Designing a minibinder against ribosomal protein uS11m

A methionine sits on a helix of uS11m, offering a flexible, greasy side chain for a partner to close around. Nearby lie charged residues, an exposed strand edge and a loop bearing a phenylalanine. This mitochondrial small ribosomal subunit protein, from leotiomyceta fungi, is the target for a 63-residue minibinder. All structures and binding effects here are computed, by evaluating modelled interfaces, and none is measured.

Target sequence: MTSVPTDEEINLVTSRYREEEQRHHLHIYATKHNTHVTLTKPNRDALISVSCGNIGFRKAGRGTYDAAYQLAAYVMSRIQDQGLLTQIKRLEIVYRGFGPGREAATKVLMGSEGRNIRNKIIKLTDATRLKFGGTRSPAPRRLG

Starting binder: EKEIEFEFLGGYGNPKDLFLTILLFYFLKKIQNSDEEDEDEIVEEFQKEFDYISELLDELEKQ

Predicted structure:
Amino acid sequence: MTSVPTDEEINLVTSRYREEEQRHHLHIYATKHNTHVTLTKPNRDALISVSCGNIGFRKAGRGTYDAAYQLAAYVMSRIQDQGLLTQIKRLEIVYRGFGPGREAATKVLMGSEGRNIRNKIIKLTDATRLKFGGTRSPAPRRLG
Amino acid sequence: EKEIEFEFLGGYGNPKDLFLTILLFYFLKKIQNSDEEDEDEIVEEFQKEFDYISELLDELEKQ
């Protein structure tokens, strides 16, 4: 019929923008040296922000699958204990990095610990920054 | 009835991890389309498939 968006299509796009602004985010920062899990409100303020070090792992232990698994399980427990389950209507999972914590957190989300949160997941995003911004990195001047 | 989205924003990452994330996406949609009684079975299937594929891809990287 037409390739130009109708008023109804524009309303759908506008509604989608409102939904994106109303979703919570669970950021899983997984490097080979550590894992950090952050739950944010739609306005991006942190509700929970913890790393493997915060739960007692030190040095190389912070970069292990086991540390990340326990961290993710801890965050699921915190969400429940703080009563955040009623507050979270729509949840986006944001993966950043390719460390062992990425797989560990995924297993927790699909395990018994994630039972109460997985039904709220509406979006999965891979936001791993290899070179966001697209600039080639010239040799910067060093002061020294 | 919810619609789950998947979005890849960045540059190339590890293909293994991208594939495992797509696997998660597929199983989450499967859970959405299932009765509550079937969820435990679907979750168990995911855990088996996830582990199998992760090990398979690790073996391929060694070759």

In the starting model, a binder strand pairs with the target's Ile122, Leu124 and Asp126, while two binder helices surround that methionine, Met110. Each trial mutates the reference, the best binder so far. Mutations are always in the binder, and three-letter residue names belong to the target unless marked otherwise.

The first trial changes glutamate 5 to aspartate, glutamate 7 to phenylalanine and phenylalanine 27 to leucine, and predicted affinity decreases. The strand keeps its backbone hydrogen bonds and the leucine reaches Met110. Position 7, however, trades a salt bridge with Lys123 for packing on Thr125, possibly a poor exchange.

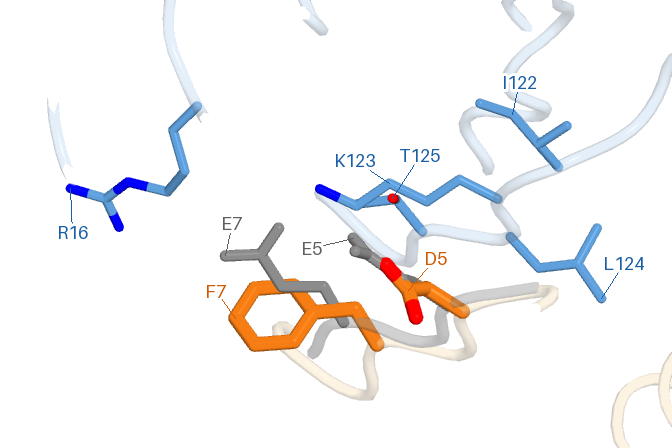
Glutamate 7 to phenylalanine and glutamate 5 to aspartate near Lys123 and Thr125, with old side chains gray, new ones orange and target residues blue. Here and below, any dashes link polar atoms that lie close in one sampled model; the description keeps to bonds found in a majority of the models.

Next come isoleucine 4 to valine, tyrosine 12 to proline and glycine 13 to valine, which are predicted to stabilize the complex greatly. The tyrosine only grazed Leu130, whereas proline nestles against Phe98, Thr128, Arg129 and Leu130. Its ring may also stiffen the binder's loop. Both valines make only slight contact, but the credit cannot be divided, and all three mutations enter the reference.

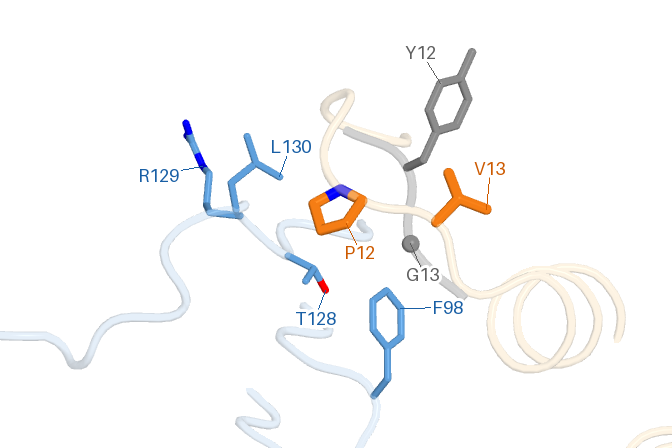
Tyrosine 12 to proline and glycine 13 to valine beside Phe98, Thr128, Arg129 and Leu130.

With leucine 24 to phenylalanine, phenylalanine 27 to methionine and glutamine 47 to glutamate, the prediction is essentially level. The new ring extends to Leu109 and the methionine meets Met110, but position 47 loses its hydrogen bonds to Lys107 and Met110. Gains and losses may cancel, and the reference stays.

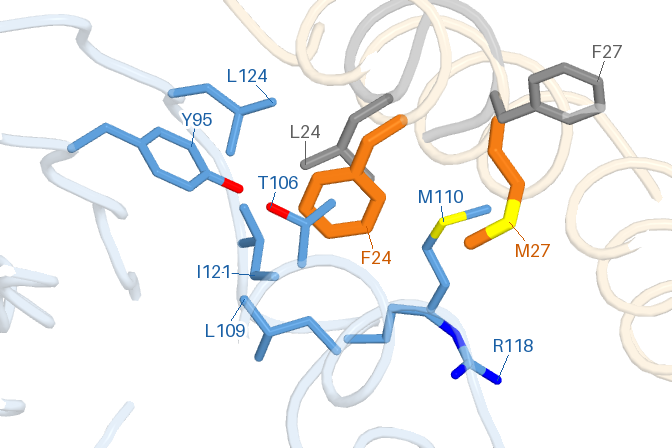
Leucine 24 to phenylalanine and phenylalanine 27 to methionine near Leu109 and Met110.

Glutamate 5 to arginine, glutamate 7 to valine, phenylalanine 8 to leucine and phenylalanine 27 to tryptophan come out far behind in the prediction. The strands still pair, but the Lys123 salt bridge disappears and the arginine lands near the positive Arg23 and Lys123, suggesting repulsion. The tryptophan hardly reaches Met110.

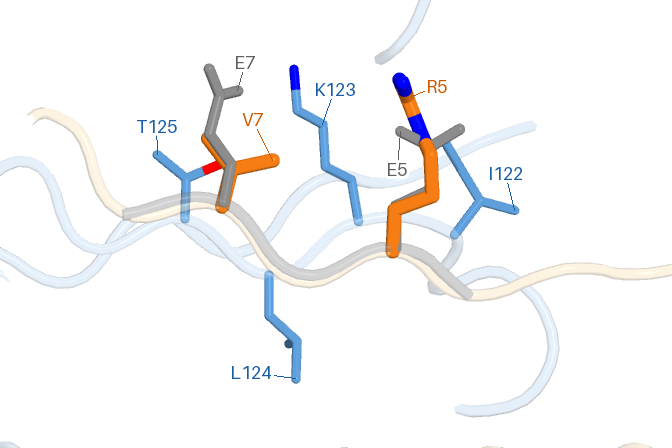
Glutamate 7 to valine and glutamate 5 to arginine along Ile122 to Thr125.

After leucine 9 to phenylalanine, lysine 16 to glutamate, isoleucine 31 to methionine and serine 54 to asparagine, predicted affinity decreases sharply. Positions 16 and 54 give up a salt bridge and a hydrogen bond to the acidic Glu103. Position 9 leaves Ala127, and binder Pro12 loses much of its packing, so both regions may contribute.

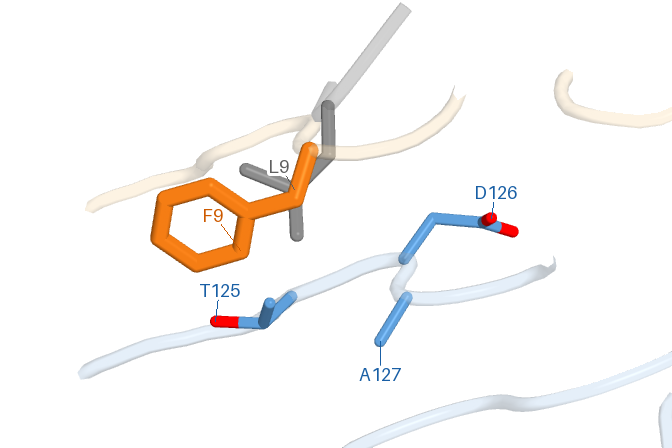
Leucine 9 to phenylalanine beside Thr125, Asp126 and Ala127.

Changing lysine 2 to leucine, leucine 9 to aspartate, asparagine 14 to leucine and glutamine 47 to asparagine is predicted to destabilize the complex severely. The binder shifts, with its Glu3 now pairing with Ile122 and Leu124. Position 9 loses its backbone bond to Asp126, perhaps because the two acids repel, and position 14 leaves Phe98.

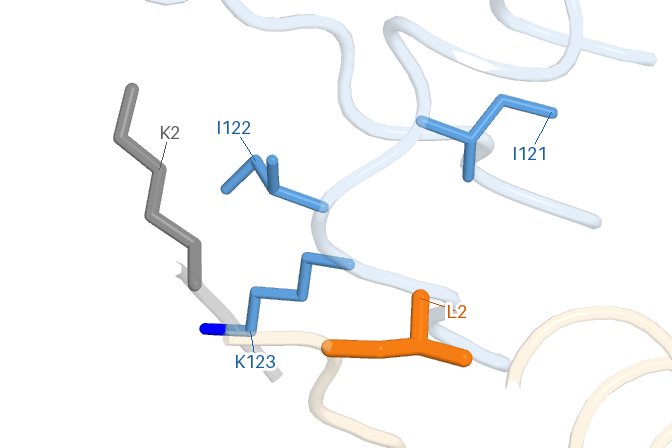
Lysine 2 to leucine near Ile121, Ile122 and Lys123, with the old binder laid onto the new pose.

Leucine 9 to threonine, proline 12 to methionine, leucine 24 to isoleucine and phenylalanine 27 to leucine bring a large decrease in predicted affinity. The reference uses positions 9 and 12 to hold the target's loop, and 24 to cover Met110. The mutant cannot be placed reliably, so its contacts offer no explanation.

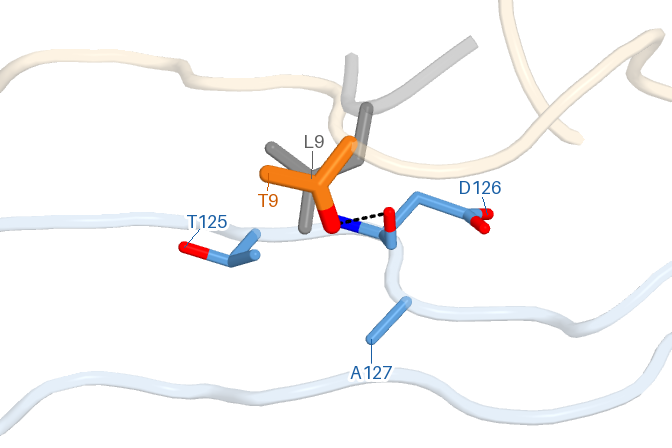
Leucine 9 to threonine with Thr125, Asp126 and Ala127.

A variant with glutamate 5 to methionine, asparagine 14 to aspartate and leucine 24 to methionine comes out behind in the prediction. All three positions keep their contacts, and position 24 adds Leu109. Binder Ile31 and Val43 slip off Met110, but that also happened in the level third trial, leaving the cause unclear.

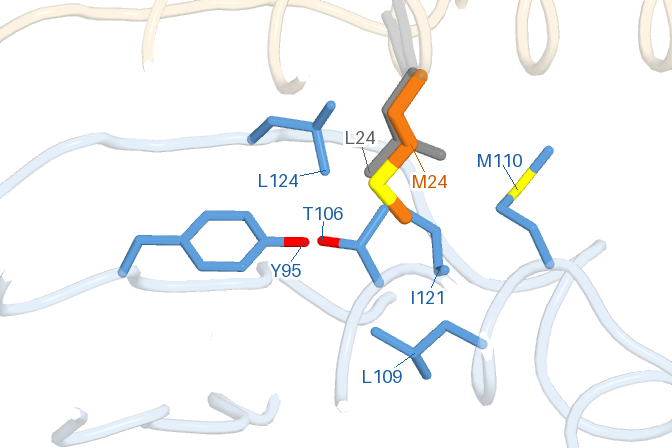
Leucine 24 to methionine among Thr106, Leu109, Met110 and Leu124.

Predicted affinity decreases steeply with leucine 9 to lysine, proline 12 to alanine, phenylalanine 46 to tyrosine and glutamine 47 to glutamate. The smaller alanine misses Phe98 and Arg129, and the tyrosine loses Thr106. Glutamate forfeits the hydrogen bonds at position 47, lacking the amide that can donate to a backbone carbonyl.

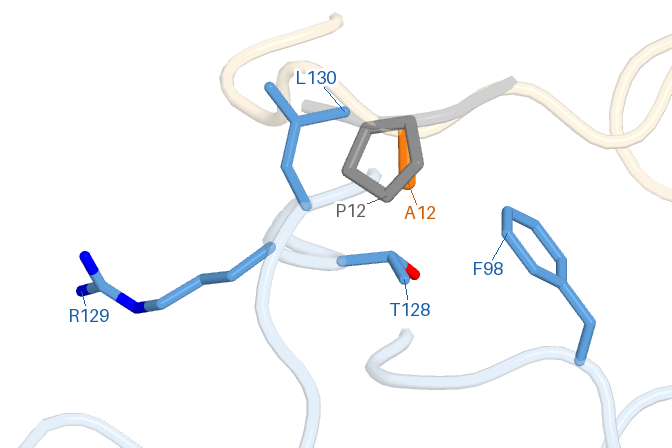
Proline 12 to alanine beside Phe98, Thr128, Arg129 and Leu130.

Aspartate 17 to serine, glutamate 39 to leucine and aspartate 51 to asparagine leave predicted affinity about unchanged, and are not kept. Serine removes a negative charge near Glu103. That relief may offset losing the Arg118 salt bridge at position 39 and reducing the Lys107 bridge at 51 to a hydrogen bond.

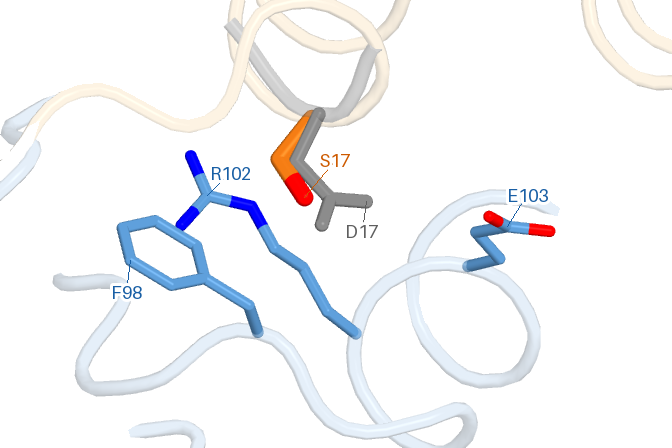
Aspartate 17 to serine near Phe98, Arg102 and Glu103.

Combining aspartate 17 to glutamine, phenylalanine 46 to valine and serine 54 to histidine puts the binder far behind in the prediction. Both the glutamine and the histidine hydrogen bond to Glu103. The small valine misses Thr106, though, and binder Ile31 and Val43 leave Met110, so thinner hydrophobic packing may outweigh the polar contacts.

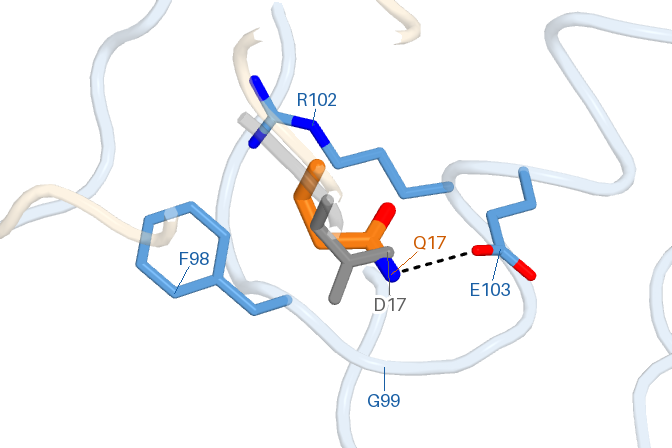
Aspartate 17 to glutamine near Phe98, Arg102 and Glu103.

Phenylalanine 6 to isoleucine, proline 12 to alanine, leucine 24 to isoleucine and phenylalanine 50 to methionine are predicted to destabilize the complex strongly. Positions 24 and 50 keep their partners. Position 6 now only brushes Leu124 and the alanine retains just Leu130, which suggests a looser grip on the target's strand and loop.

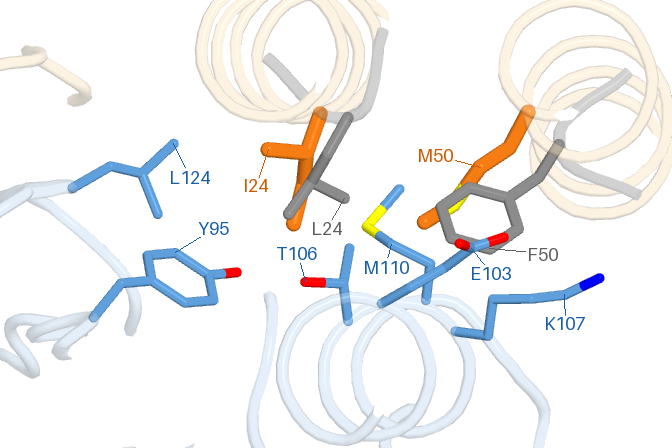
Leucine 24 to isoleucine and phenylalanine 50 to methionine around Thr106, Lys107 and Met110.

With valine 4 to isoleucine, threonine 21 to tyrosine, phenylalanine 25 to tyrosine and glutamine 32 to tryptophan, predicted affinity decreases substantially. The tyrosine at 21 adds a hydrogen bond to Asp126, yet binder Pro12 pulls away from Phe98, Thr128 and Arg129. A bulky ring replacing threonine may crowd that loop.

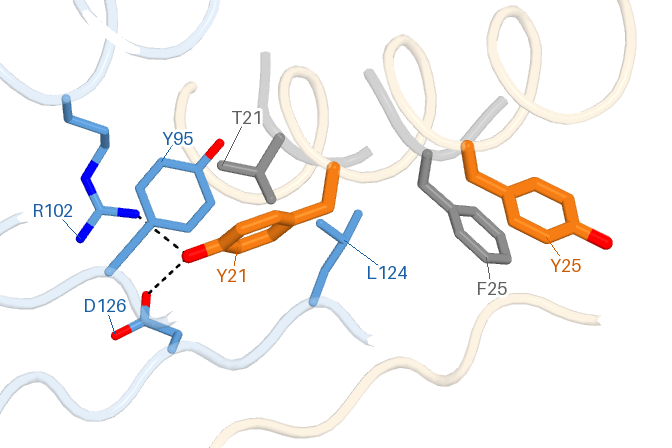
Threonine 21 to tyrosine and phenylalanine 25 to tyrosine near Tyr95, Arg102, Leu124 and Asp126.

For lysine 2 to phenylalanine, leucine 9 to lysine, leucine 24 to phenylalanine and phenylalanine 25 to histidine, predicted affinity increases. Position 2 still lies against Arg90 and Ile122, now without a like charge beside the arginine. The ring at 24 adds Tyr95 and Leu109 to its hydrophobic contacts, while positions 9 and 25 keep theirs. The lysine at 9 and phenylalanine at 24 each appeared earlier without an overall gain, so context seems to matter. All four join the reference.

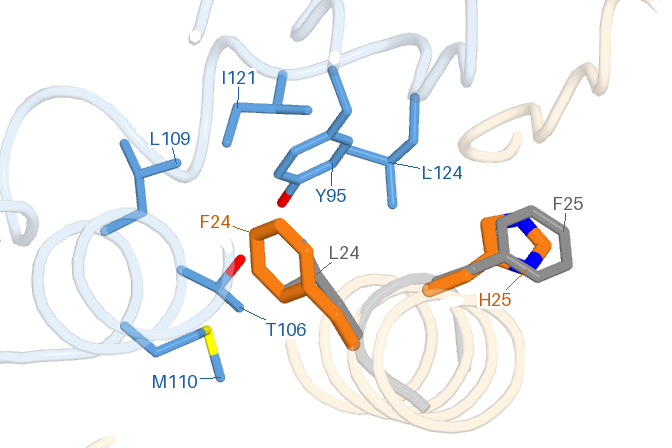
Leucine 24 to phenylalanine and phenylalanine 25 to histidine near Tyr95, Leu109, Met110 and Leu124.

Valine 4 to alanine, glutamate 5 to threonine, asparagine 14 to proline and lysine 16 to proline fall far behind in the prediction. Position 16 loses its Glu103 salt bridge, and both position 14 and binder Pro12 leave Phe98. The added prolines may reshape the turn into the binder's first helix.

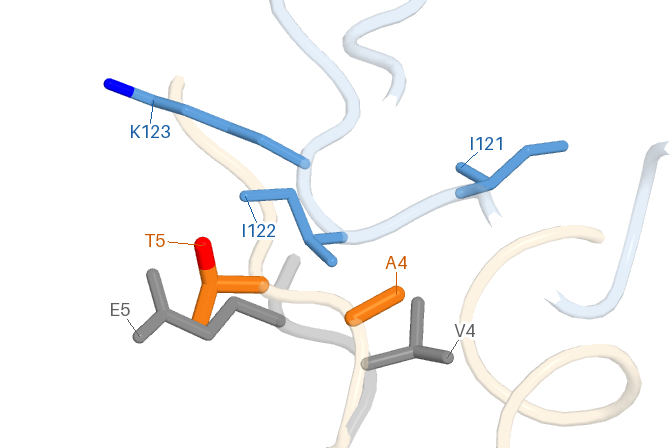
Glutamate 5 to threonine and valine 4 to alanine beside Ile121, Ile122 and Lys123.

Introducing phenylalanine 2 to tyrosine, proline 12 to glycine, asparagine 14 to serine and glutamate 41 to alanine is predicted to destabilize the complex considerably. Glycine makes a backbone hydrogen bond with Thr128 but has no side chain to replace proline's packing. Positions 12, 14 and 17 all lose Phe98, a plausible source of the penalty.

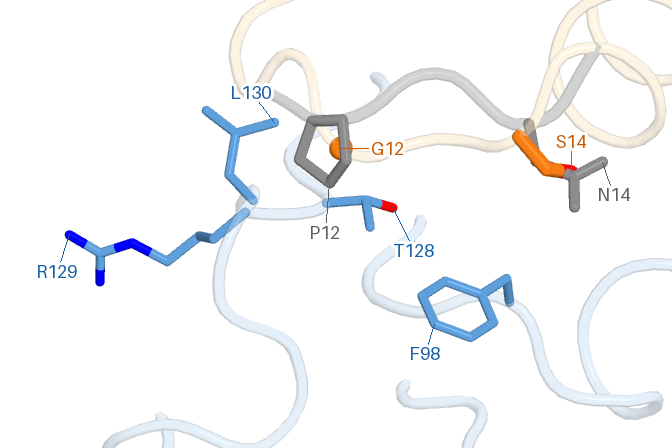
Proline 12 to glycine and asparagine 14 to serine near Phe98, Thr128 and Leu130.

Phenylalanine 19 to alanine, isoleucine 22 to lysine and phenylalanine 46 to tyrosine come out behind in the prediction. Positions 19 and 22 have no lasting target contact, and the tyrosine still meets Met110. The effect may be indirect, since binder Phe24 leaves Tyr95 and binder Gln47 loses its bonds to the target's backbone.

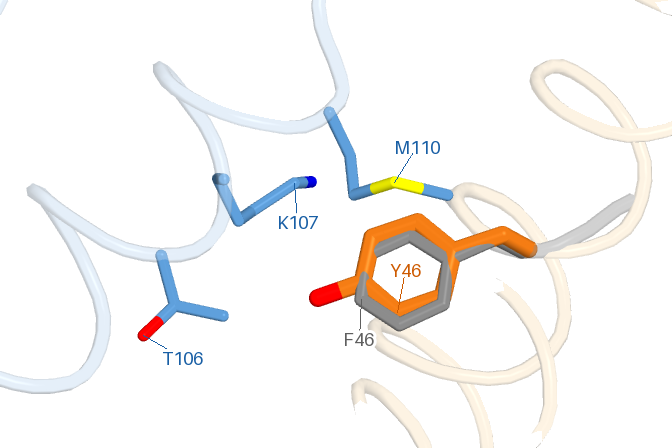
Phenylalanine 46 to tyrosine beside Thr106, Lys107 and Met110.

The best design is therefore the one from the fourteenth trial, far ahead of the start in the prediction and with a confidently modelled interface. It carries binder Phe2, Val4, Lys9, Pro12, Val13, Phe24 and His25.

Final binder: EFEVEFEFKGGPVNPKDLFLTILFHYFLKKIQNSDEEDEDEIVEEFQKEFDYISELLDELEKQ

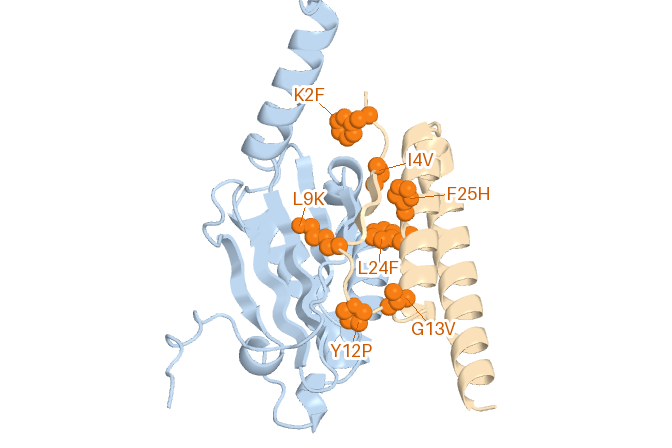
The final complex, with the target pale blue, the binder pale orange and side chains that differ from the start as orange spheres.

Because mutations came in groups, the lessons are tendencies. The predictions favor a binder strand paired with Ile122, Leu124 and Asp126, with glutamate at 7 facing Lys123 and an uncharged ring at 2 beside Arg90. They favor proline at 12, tucked against Phe98, Thr128 and Leu130. Around Met110 and Thr106, they favor hydrophobic side chains at 24, 31, 43, 46 and 50, with phenylalanine at 24 in the best design. Polar support comes from lysine 16 and serine 54 at Glu103, and from glutamine 47 at Lys107 and the nearby backbone. The changes to avoid, by these predictions, are replacing proline 12, shrinking the rings at 6 or 46, adding bulk at 21, and placing like charges beside Lys123 or Asp126.